The target is a DUF4878 domain-containing protein from Prevotellaceae, possibly a single domain of it.

Target sequence: MKNLLYLAIAFLVLSACSQASPEEEAAKAAQGYYARLLDNSPEDFLKGRVGADSLPEAYKAQLLKNYQQYMEEMVETHGGIREVRVSENTGYRDTTQNLTYVFLMLCFNDSTQEEVTVPMLNVSGEWKMK

Starting nanobody, numbered sequentially along the chain: QVQLVESGGGLVQAGDSLTLSCAASGRTYSIYTMGWFRQHPGKEREFVASIKVAFGALYYADSVKGRFTISRDDVKNMVYLQMNSLKPEDTAVYYCAASYGYYSSMRDQSNLYWGQGTQVTVSS

Structure prediction before any mutation:
């Protein structure tokens, strides 16, 4: 009986956690975009930015070069990014600008970390980086 | 290369808000990072906040996190620093800075391009 009660409580807690807040959904989306850089898919990272489809081709080419330079620098300085995590503080909403600010932790192979704040916008039900 | 012009500094009271602006001109399409430093009297310049342009990623010094917000207008190449809940210890000359190369947290200041600075004074 006592063990069945703990299993039921644990199940209810897990079910409640499956109802992610907008901040949690935005943070997961941002983490997913950053994972594209780790998977050597910088074009997919760029597509995660609001308005990327409308950018001039020369500017998109410069952005892709900047992503490659960043990843190369991370290898040179920190041995590369090992993983991207959502920080303990998931984020906050700015209703005046319709932005959700989320916090990611970049974890490096040299055992150091860097927190970044990512402004997110919901565009027709899809979270994008601003 | 890039030219940076700050504006919006002034004298305010503790608890007030103030917005600094930085206009970038010249060679702007390859700017990698833009941000803000400040220099207290007799001290070295210290990092305040930055935006990694290609990513839209924002970085803050612990002393200003939660009170200051950096933002950028990509079309106008404008960077803003919204400063809320100002304290007397925020009194400094604030400098806009930019880099064409990688600079996480802008730690190598020798590679930065600087504006002329704007004074922020917070009286108690």
């Amino acid at each position: 009986m006592k063990n069945l009660l703990y299993l039921a409580i644990a199940f209810l807690v897990l079910s409640a956690c499956s109802q992610a807040s907008p901040e949690e959904e935005a943070a997961k989306a941002a983490q997913g975009y950053y994972a594209r850089l780790l998977d050597n898919s910088p074009e997919d990272f760029l597509k995660g930015r609001v308005g990327a489809d409308s950018l001039p081709e020369a500017y998109k080419a410069q952005l892709l070069k900047n992503y490659q330079q960043y990843m190369e620098e991370m290898v040179e300085t920190h041995g590369g990014i090992r993983e991207v995590r959502v920080s303990e503080n998931t984020g906050y909403r700015d209703t005046t600008q319709n932005l959700t600010y989320v916090f990611l932790m970049l974890c490096f192979n040299d055992s150091t970390q860097e927190e970044v704040t990512v402004p997110m916008l919901n565009v027709s039900g899809e979270w994008k980086m601003k | 290369q890039v030219q940076l012009v700050e504006s919006g500094g002034g004298l305010v009271q503790a608890g007030d808000s103030l917005t600094l602006s930085c206009a970038a001109s010249g060679r702007t399409y390859s700017i990698y990072t833009m941000g803000w430093f400040r220099q207290h009297p007799g001290k070295e310049r210290e990092f305040v906040a930055s935006i990694k342009v290609a990513f839209g990623a924002l970085y803050y010094a612990d002393s200003v996190k939660g009170r200051f917000t950096i933002s950028r207008d990509d079309v106008k190449n404008m960077v803003y620093l919204q400063m809320n809940s100002l304290k007397p210890e925020d009194t400094a000359v604030y400098y806009c800075a930019a880099s064409y190369g990688y600079y996480s947290s802008m730690r190598d200041q020798s590679n930065l391009y600087w504006g002329q600075g704007t004074q922020v004074t917070v009286s108690s």

All structures and binding outcomes here are computed from models of the target with its binder, and none is measured.

## Variant 1: S30V

S30, in the binder's CDR1, only grazes target Q62. The sequence containing S30V is predicted to bind about as tightly as the starting design. Valine makes no steady contact with the target, which suggests that the serine contributes little. The substitution is not kept.

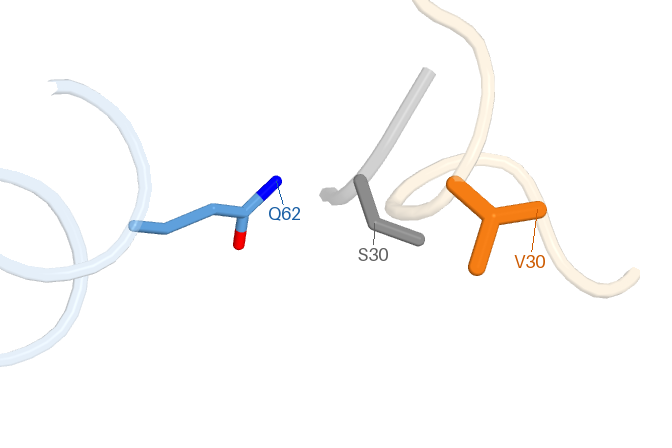
S30V beside target Q62, with the old side chain in gray, the new one in orange and target residues in blue. Dashes in these pictures mark polar contacts in a single prediction; the discussion ignores those that don't recur across predictions.

## Variant 2: A54L

A54, in CDR2, rests against the target's helical N66 and Y67, and its backbone hydrogen-bonds to target R49 and Y67. A54L renders the binder far less potent in predicted binding. The model finds no reliable placement for the complex, so new contacts cannot be described. Leucine may be too bulky this close to the helix, and alanine stays.

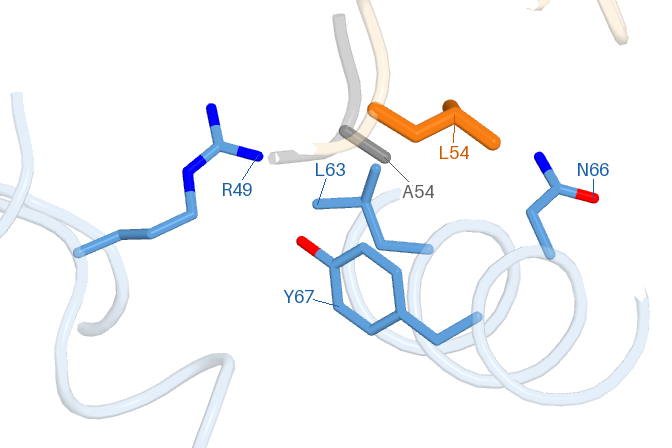
A54L with target R49, L63, N66 and Y67.

## Variant 3: Y32F/A54I

Y32, in CDR1, lightly brushes target N66 and Y70, while A54 lies against target N66 and Y67. Carrying Y32F/A54I, the binder is expected to attach much less firmly. F32 has no steady partner. I54 retains the backbone hydrogen bonds and also reaches target L63, so its contacts do not explain the loss. Crowding at 54 would fit the leucine result, but Y32F may share the responsibility. Neither is kept.

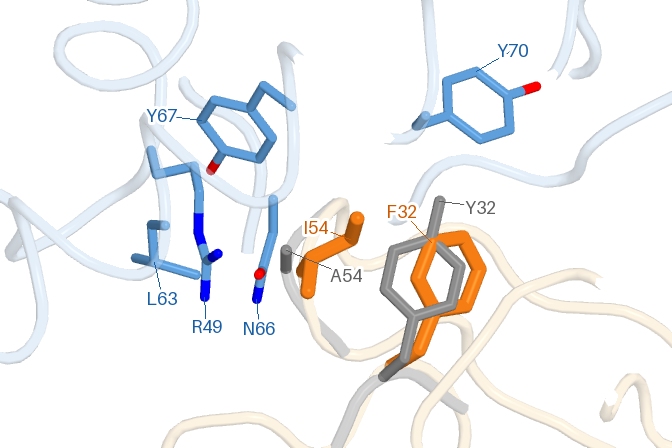
Y32F/A54I with target R49, L63, N66, Y67 and Y70.

## Variant 4: Y32Q

Here Y32 alone changes, exchanging the ring that skims target N66 and Y70 for a flexible amide. The predicted interaction between the target and the Y32Q variant benefits. Q32 touches N66 only faintly, while binder F55 loses contact with target L37 and binder Y59 loses a hydrogen bond to target E114. These contacts offer no clear explanation, although a slimmer polar side chain may suit the neighboring asparagine. This becomes the best design so far.

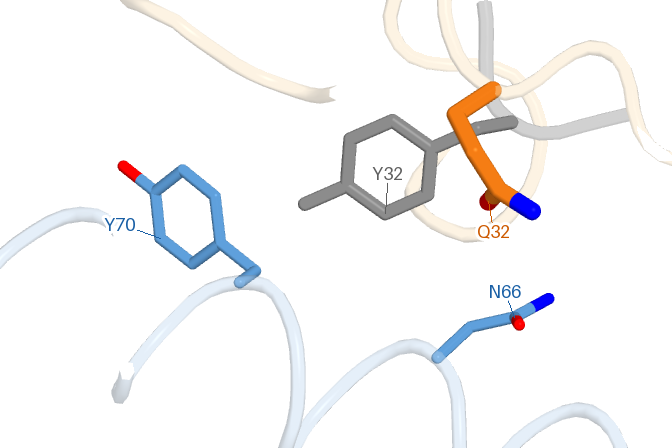
Y32Q with target N66 and Y70.

## Variant 5: R107Y

R107, in CDR3, makes glancing contact with target H78. Per the model, R107Y probably impairs recognition of the target. Tyrosine finds no steady partner, though binder F55 regains target L37. So faint an original contact hardly accounts for the decline; arginine's charge may matter near acidic target residues, or it may support the loop's shape. R107 stays.

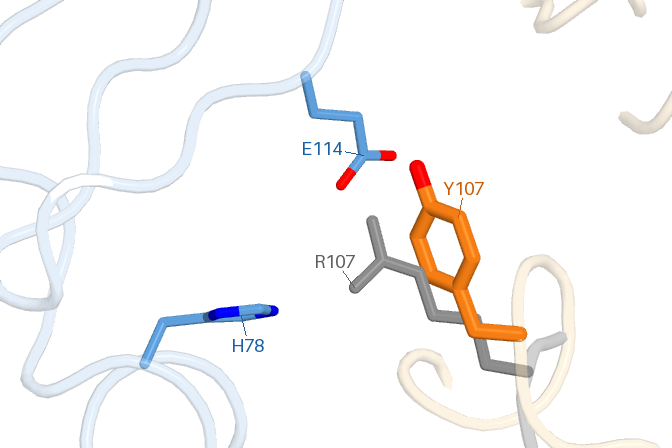
R107Y with target H78 and E114.

## Variant 6: L58V/Y59L

In CDR2, L58 nestles against target Y101, T117 and P119 and pairs its backbone with that of T117. Its neighbor Y59 lies along the target strand at E114, E115 and V116. The sequence containing L58V/Y59L is predicted to bind far more loosely than the best design so far.

V58 keeps the backbone pairing but no longer reaches Y101, and L59 has no steady contact. The salt bridge from binder K65 to target E115 also disappears. New contacts elsewhere, including a salt bridge from binder K52 to target E114, do not compensate. The smaller side chains probably cover the strands less well, though their effects cannot be separated. Both are discarded.

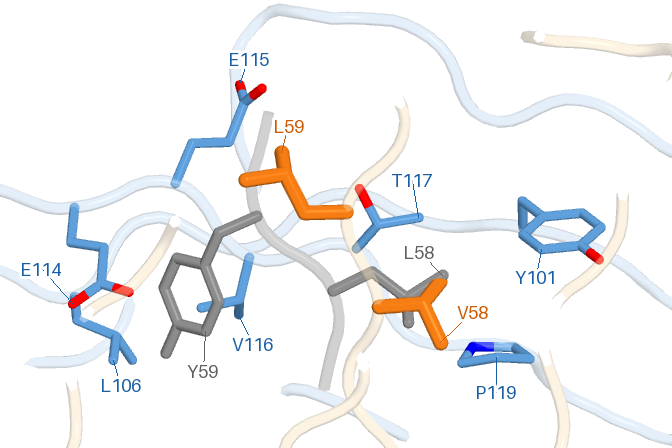
L58V/Y59L with target Y101, L106, E114, E115, V116, T117 and P119.

## Variant 7: A57V/L58Q

A57, in CDR2, just grazes target Y34, V116 and T117, and L58 covers target Y101, T117 and P119. A57V/L58Q renders the binder much less potent in modeled binding. V57 presses against V116, while Q58 keeps the backbone pairing but packs only with P119. Added bulk at 57, lost hydrophobic coverage at 58, or both could be responsible. The pair is dropped.

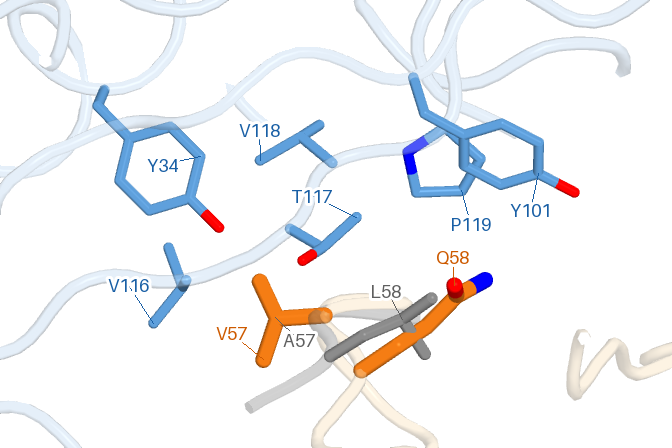
A57V/L58Q with target Y34, Y101, V116, T117, V118 and P119.

## Variant 8: K52I/F55L

Both positions lie in CDR2. K52 leans on target Y70, and F55 sits among the target's helical aromatics F45, Y67 and Y70. Carrying K52I/F55L, the binder is expected to attach more firmly.

I52 touches Y70 only lightly, while L55 keeps the phenylalanine's partners and adds target Y34. Binder A54 loses its backbone hydrogen bond to target Y67. Leucine may fit the aromatic cluster better than a rigid ring, and isoleucine may spare the cost of burying a charge, but neither is tested alone. Both join Y32Q in the best design so far.

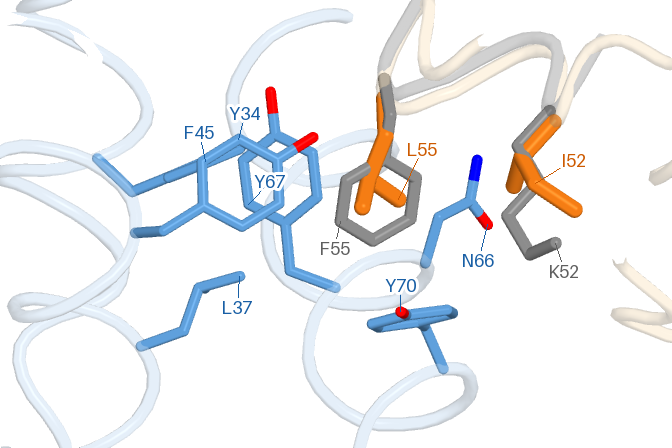
K52I/F55L with target Y34, L37, F45, N66, Y67 and Y70.

## Variant 9: A57F/L58T

Binder A57 still only skims target Y34, V116 and T117, and L58 still rests on target Y101, T117 and P119. The modeled interaction between the target and the A57F/L58T variant suffers greatly.

F57 reaches target Y34, Y70, L106, V116 and V118, but binder L55 loses Y34. T58 hydrogen-bonds to the backbone of T117 yet gives up leucine's packing, and binder R72 comes near the like-charged target R49. The ring may displace its neighbors while threonine leaves the strands uncovered, showing that more contacts need not mean a better fit. Neither is kept.

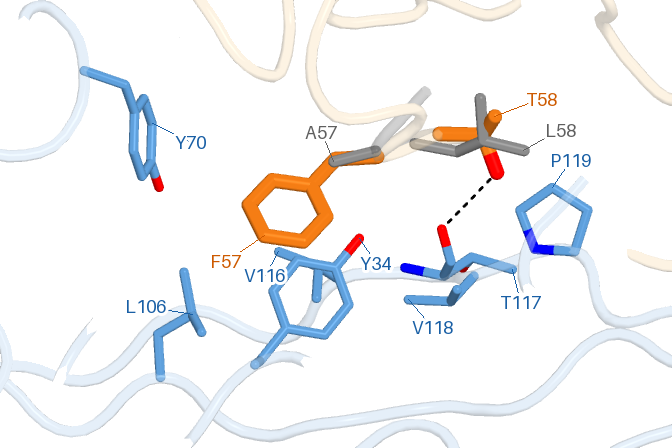
A57F/L58T with target Y34, Y70, L106, V116, T117, V118 and P119.

## Variant 10: Y103I

Y103, in CDR3, has only a faint contact with the target's helical E73. Per the model, Y103I probably leaves recognition of the target intact. Isoleucine brushes E73 just as lightly, and a salt bridge appears between binder D74 and target R49. The aromatic ring seems dispensable here, but the substitution brings no clear advantage and is not adopted.

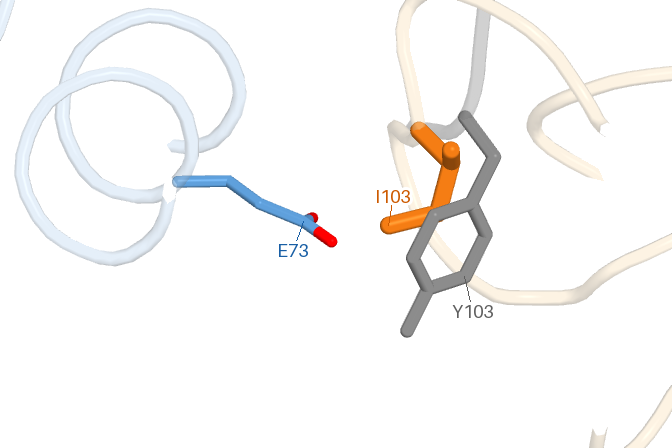
Y103I beside target E73.

## Variant 11: A57R

This time A57, with its light contacts to target Y34, V116 and T117, changes alone. The sequence containing A57R is predicted to bind much more loosely. Arginine hydrogen-bonds to target Y34 and Y70 and lies against V116, while binder L55 again loses Y34. Those bonds probably cannot repay the cost of fitting a long, charged side chain into a largely hydrophobic space. Together with the valine and phenylalanine variants, this suggests that position 57 needs to be small. Alanine stays.

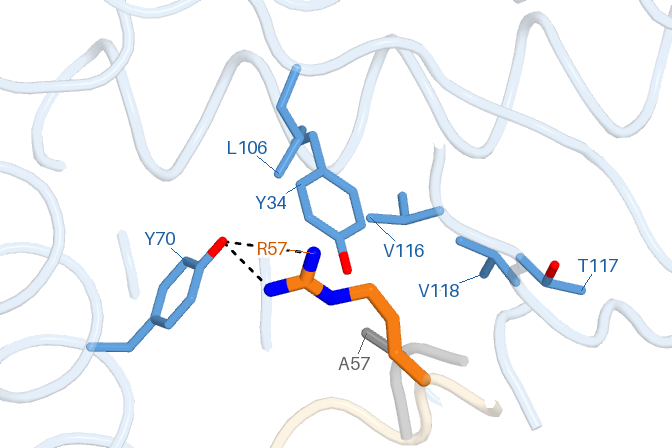
A57R with target Y34, Y70, L106, V116, T117 and V118.

## Variant 12: Y100E/Y103R

In CDR3, binder Y100 has no steady contact with the target, and Y103 just brushes target E73. Y100E/Y103R renders the binder more potent in predicted binding. E100 likewise has no steady partner, and R103 lightly touches target E73 and T77. A positive charge near E73 could help where neutral isoleucine does not, but no salt bridge is seen, and E100 might act through the loop's shape. Both are carried into the best design so far.

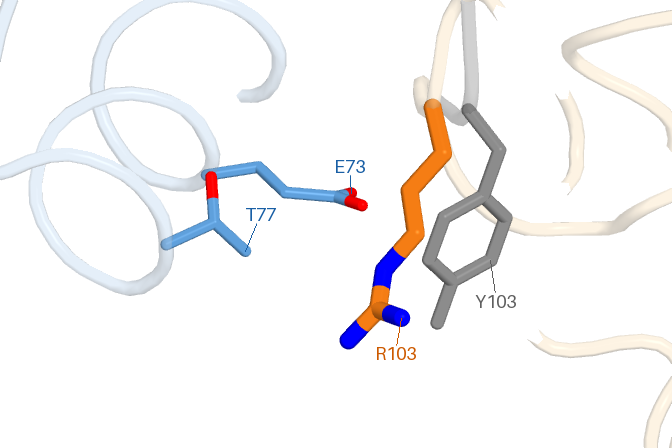
Y103R with target E73 and T77.

## Variant 13: Y59I/Y102Q

Binder Y59 covers target E114, E115 and V116. Y102, in CDR3, lies along the target helix at N66, Q69, Y70 and E73, hydrogen-bonding to N66 and Q69 and, through its backbone, to E73. Carrying Y59I/Y102Q, the binder is expected to attach less firmly.

I59 loses E115. Q102 stays against Q69, Y70 and E73 but loses N66 and the hydrogen bonds. Tyrosine's broad ring and polar tip probably suit these polar surfaces, although either substitution could dominate the result. Both tyrosines are retained.

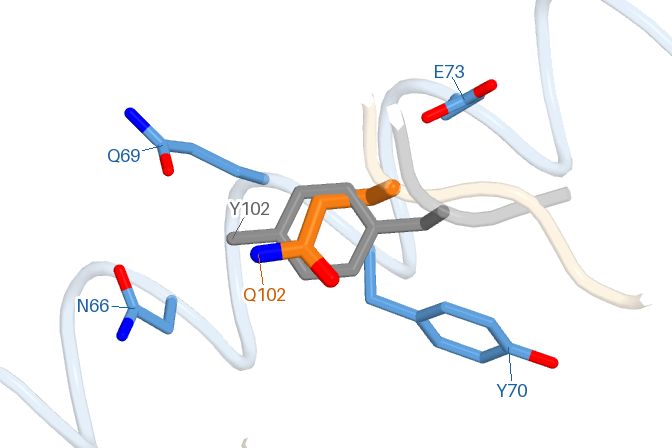
Y102Q with target N66, Q69, Y70 and E73.

## Variant 14: L58R/Y59Q

Binder L58 and Y59 together span target Y101, P119 and the strand from E114 to T117. The predicted interaction between the target and the L58R/Y59Q variant suffers. R58 preserves the backbone pairing with T117 but packs only against P119. Q59 hydrogen-bonds to E114 while releasing E115 and V116. The new polar bond apparently cannot replace the packing lost across the two positions, and the pair is set aside.

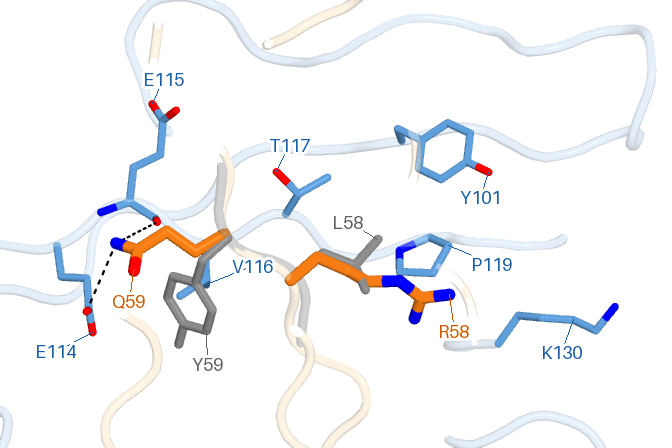
L58R/Y59Q with target Y101, E114, E115, V116, T117, P119 and K130.

## Variant 15: Q32L/I52N

In the best design so far, binder Q32 now hydrogen-bonds to target N66, and I52 rests against target Y70. Per the model, Q32L/I52N probably impairs recognition of the target. L32 cannot form that bond and contacts target Q69 instead, while N52 only grazes Y70. Binder L55 also loses target Y34, and binder Y102 loses its hydrogen bond to Q69. Reversing the polarity at these positions may mismatch either or both with their partners. Q32 and I52 remain.

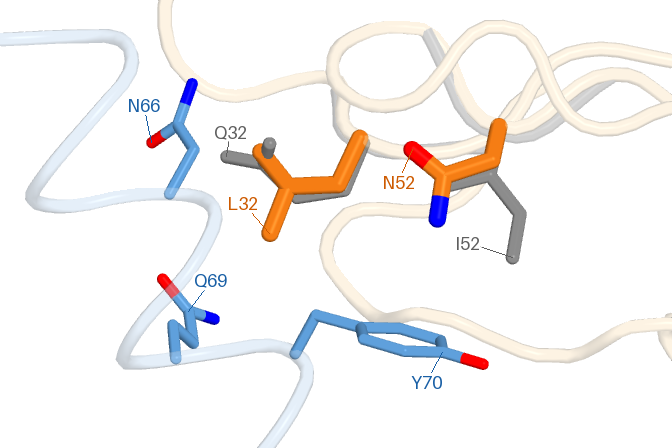
Q32L/I52N with target N66, Q69 and Y70.

## Variant 16: G56V/L58V

G56, in CDR2, sits lightly beside target T117, P119 and K130, while L58 covers target Y101, T117 and P119. The sequence containing G56V/L58V is predicted to bind far more loosely. V56 meets K130, V58 again falls short of Y101, and binder L55 loses target Y34. Valine may strain a loop shape that glycine allows, but the shortened side chain at 58 could also explain the decline. Neither is kept.

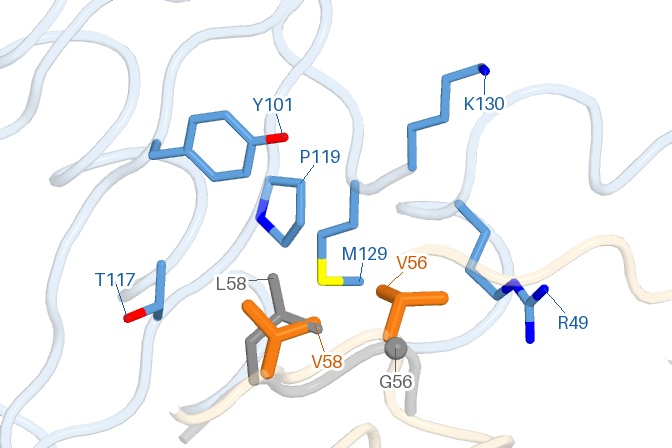
G56V/L58V with target R49, Y101, T117, P119, M129 and K130.

## The best design overall

Variant 12 is the best design, combining Y32Q/K52I/F55L/Y100E/Y103R. Its modeled interface is confident, and its predicted binding is far better than that of the starting nanobody.

Final sequence: QVQLVESGGGLVQAGDSLTLSCAASGRTYSIQTMGWFRQHPGKEREFVASIIVALGALYYADSVKGRFTISRDDVKNMVYLQMNSLKPEDTAVYYCAASEGYRSSMRDQSNLYWGQGTQVTVSS

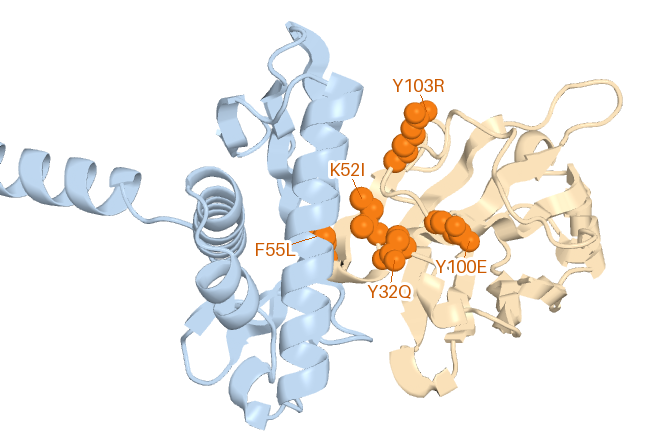
The whole final complex, with the target in pale blue, the binder in pale orange and side chains that differ from the start as orange spheres.

The predictions favor a binder that spans the target's helices and neighboring strands. On the helices, they favor leucine at binder position 55 among target Y34, F45, Y67 and Y70, together with hydrophobic I52 against Y70. The polar stretch from target N66 to E73 suits hydrogen-bonding side chains, supplied by binder Q32 and Y102. E100 and R103 are favored as a pair, for uncertain reasons.

On the strands, the models favor binder L58, paired by its backbone to target T117 and reaching Y101 and P119, with binder Y59 along target E114 to V116. Every replacement at 58 loses Y101, though none is tested alone. Binder K65 and D74 add salt bridges to target E115 and R49, and binder S104 hydrogen-bonds to target E114.

The predictions argue against enlarging binder A54 or A57, against removing R107 for tyrosine and, less certainly, against replacing G56. Above all, they favor a compact CDR2 that keeps its hydrophobic fit over one that gains contacts through extra bulk or buried charge.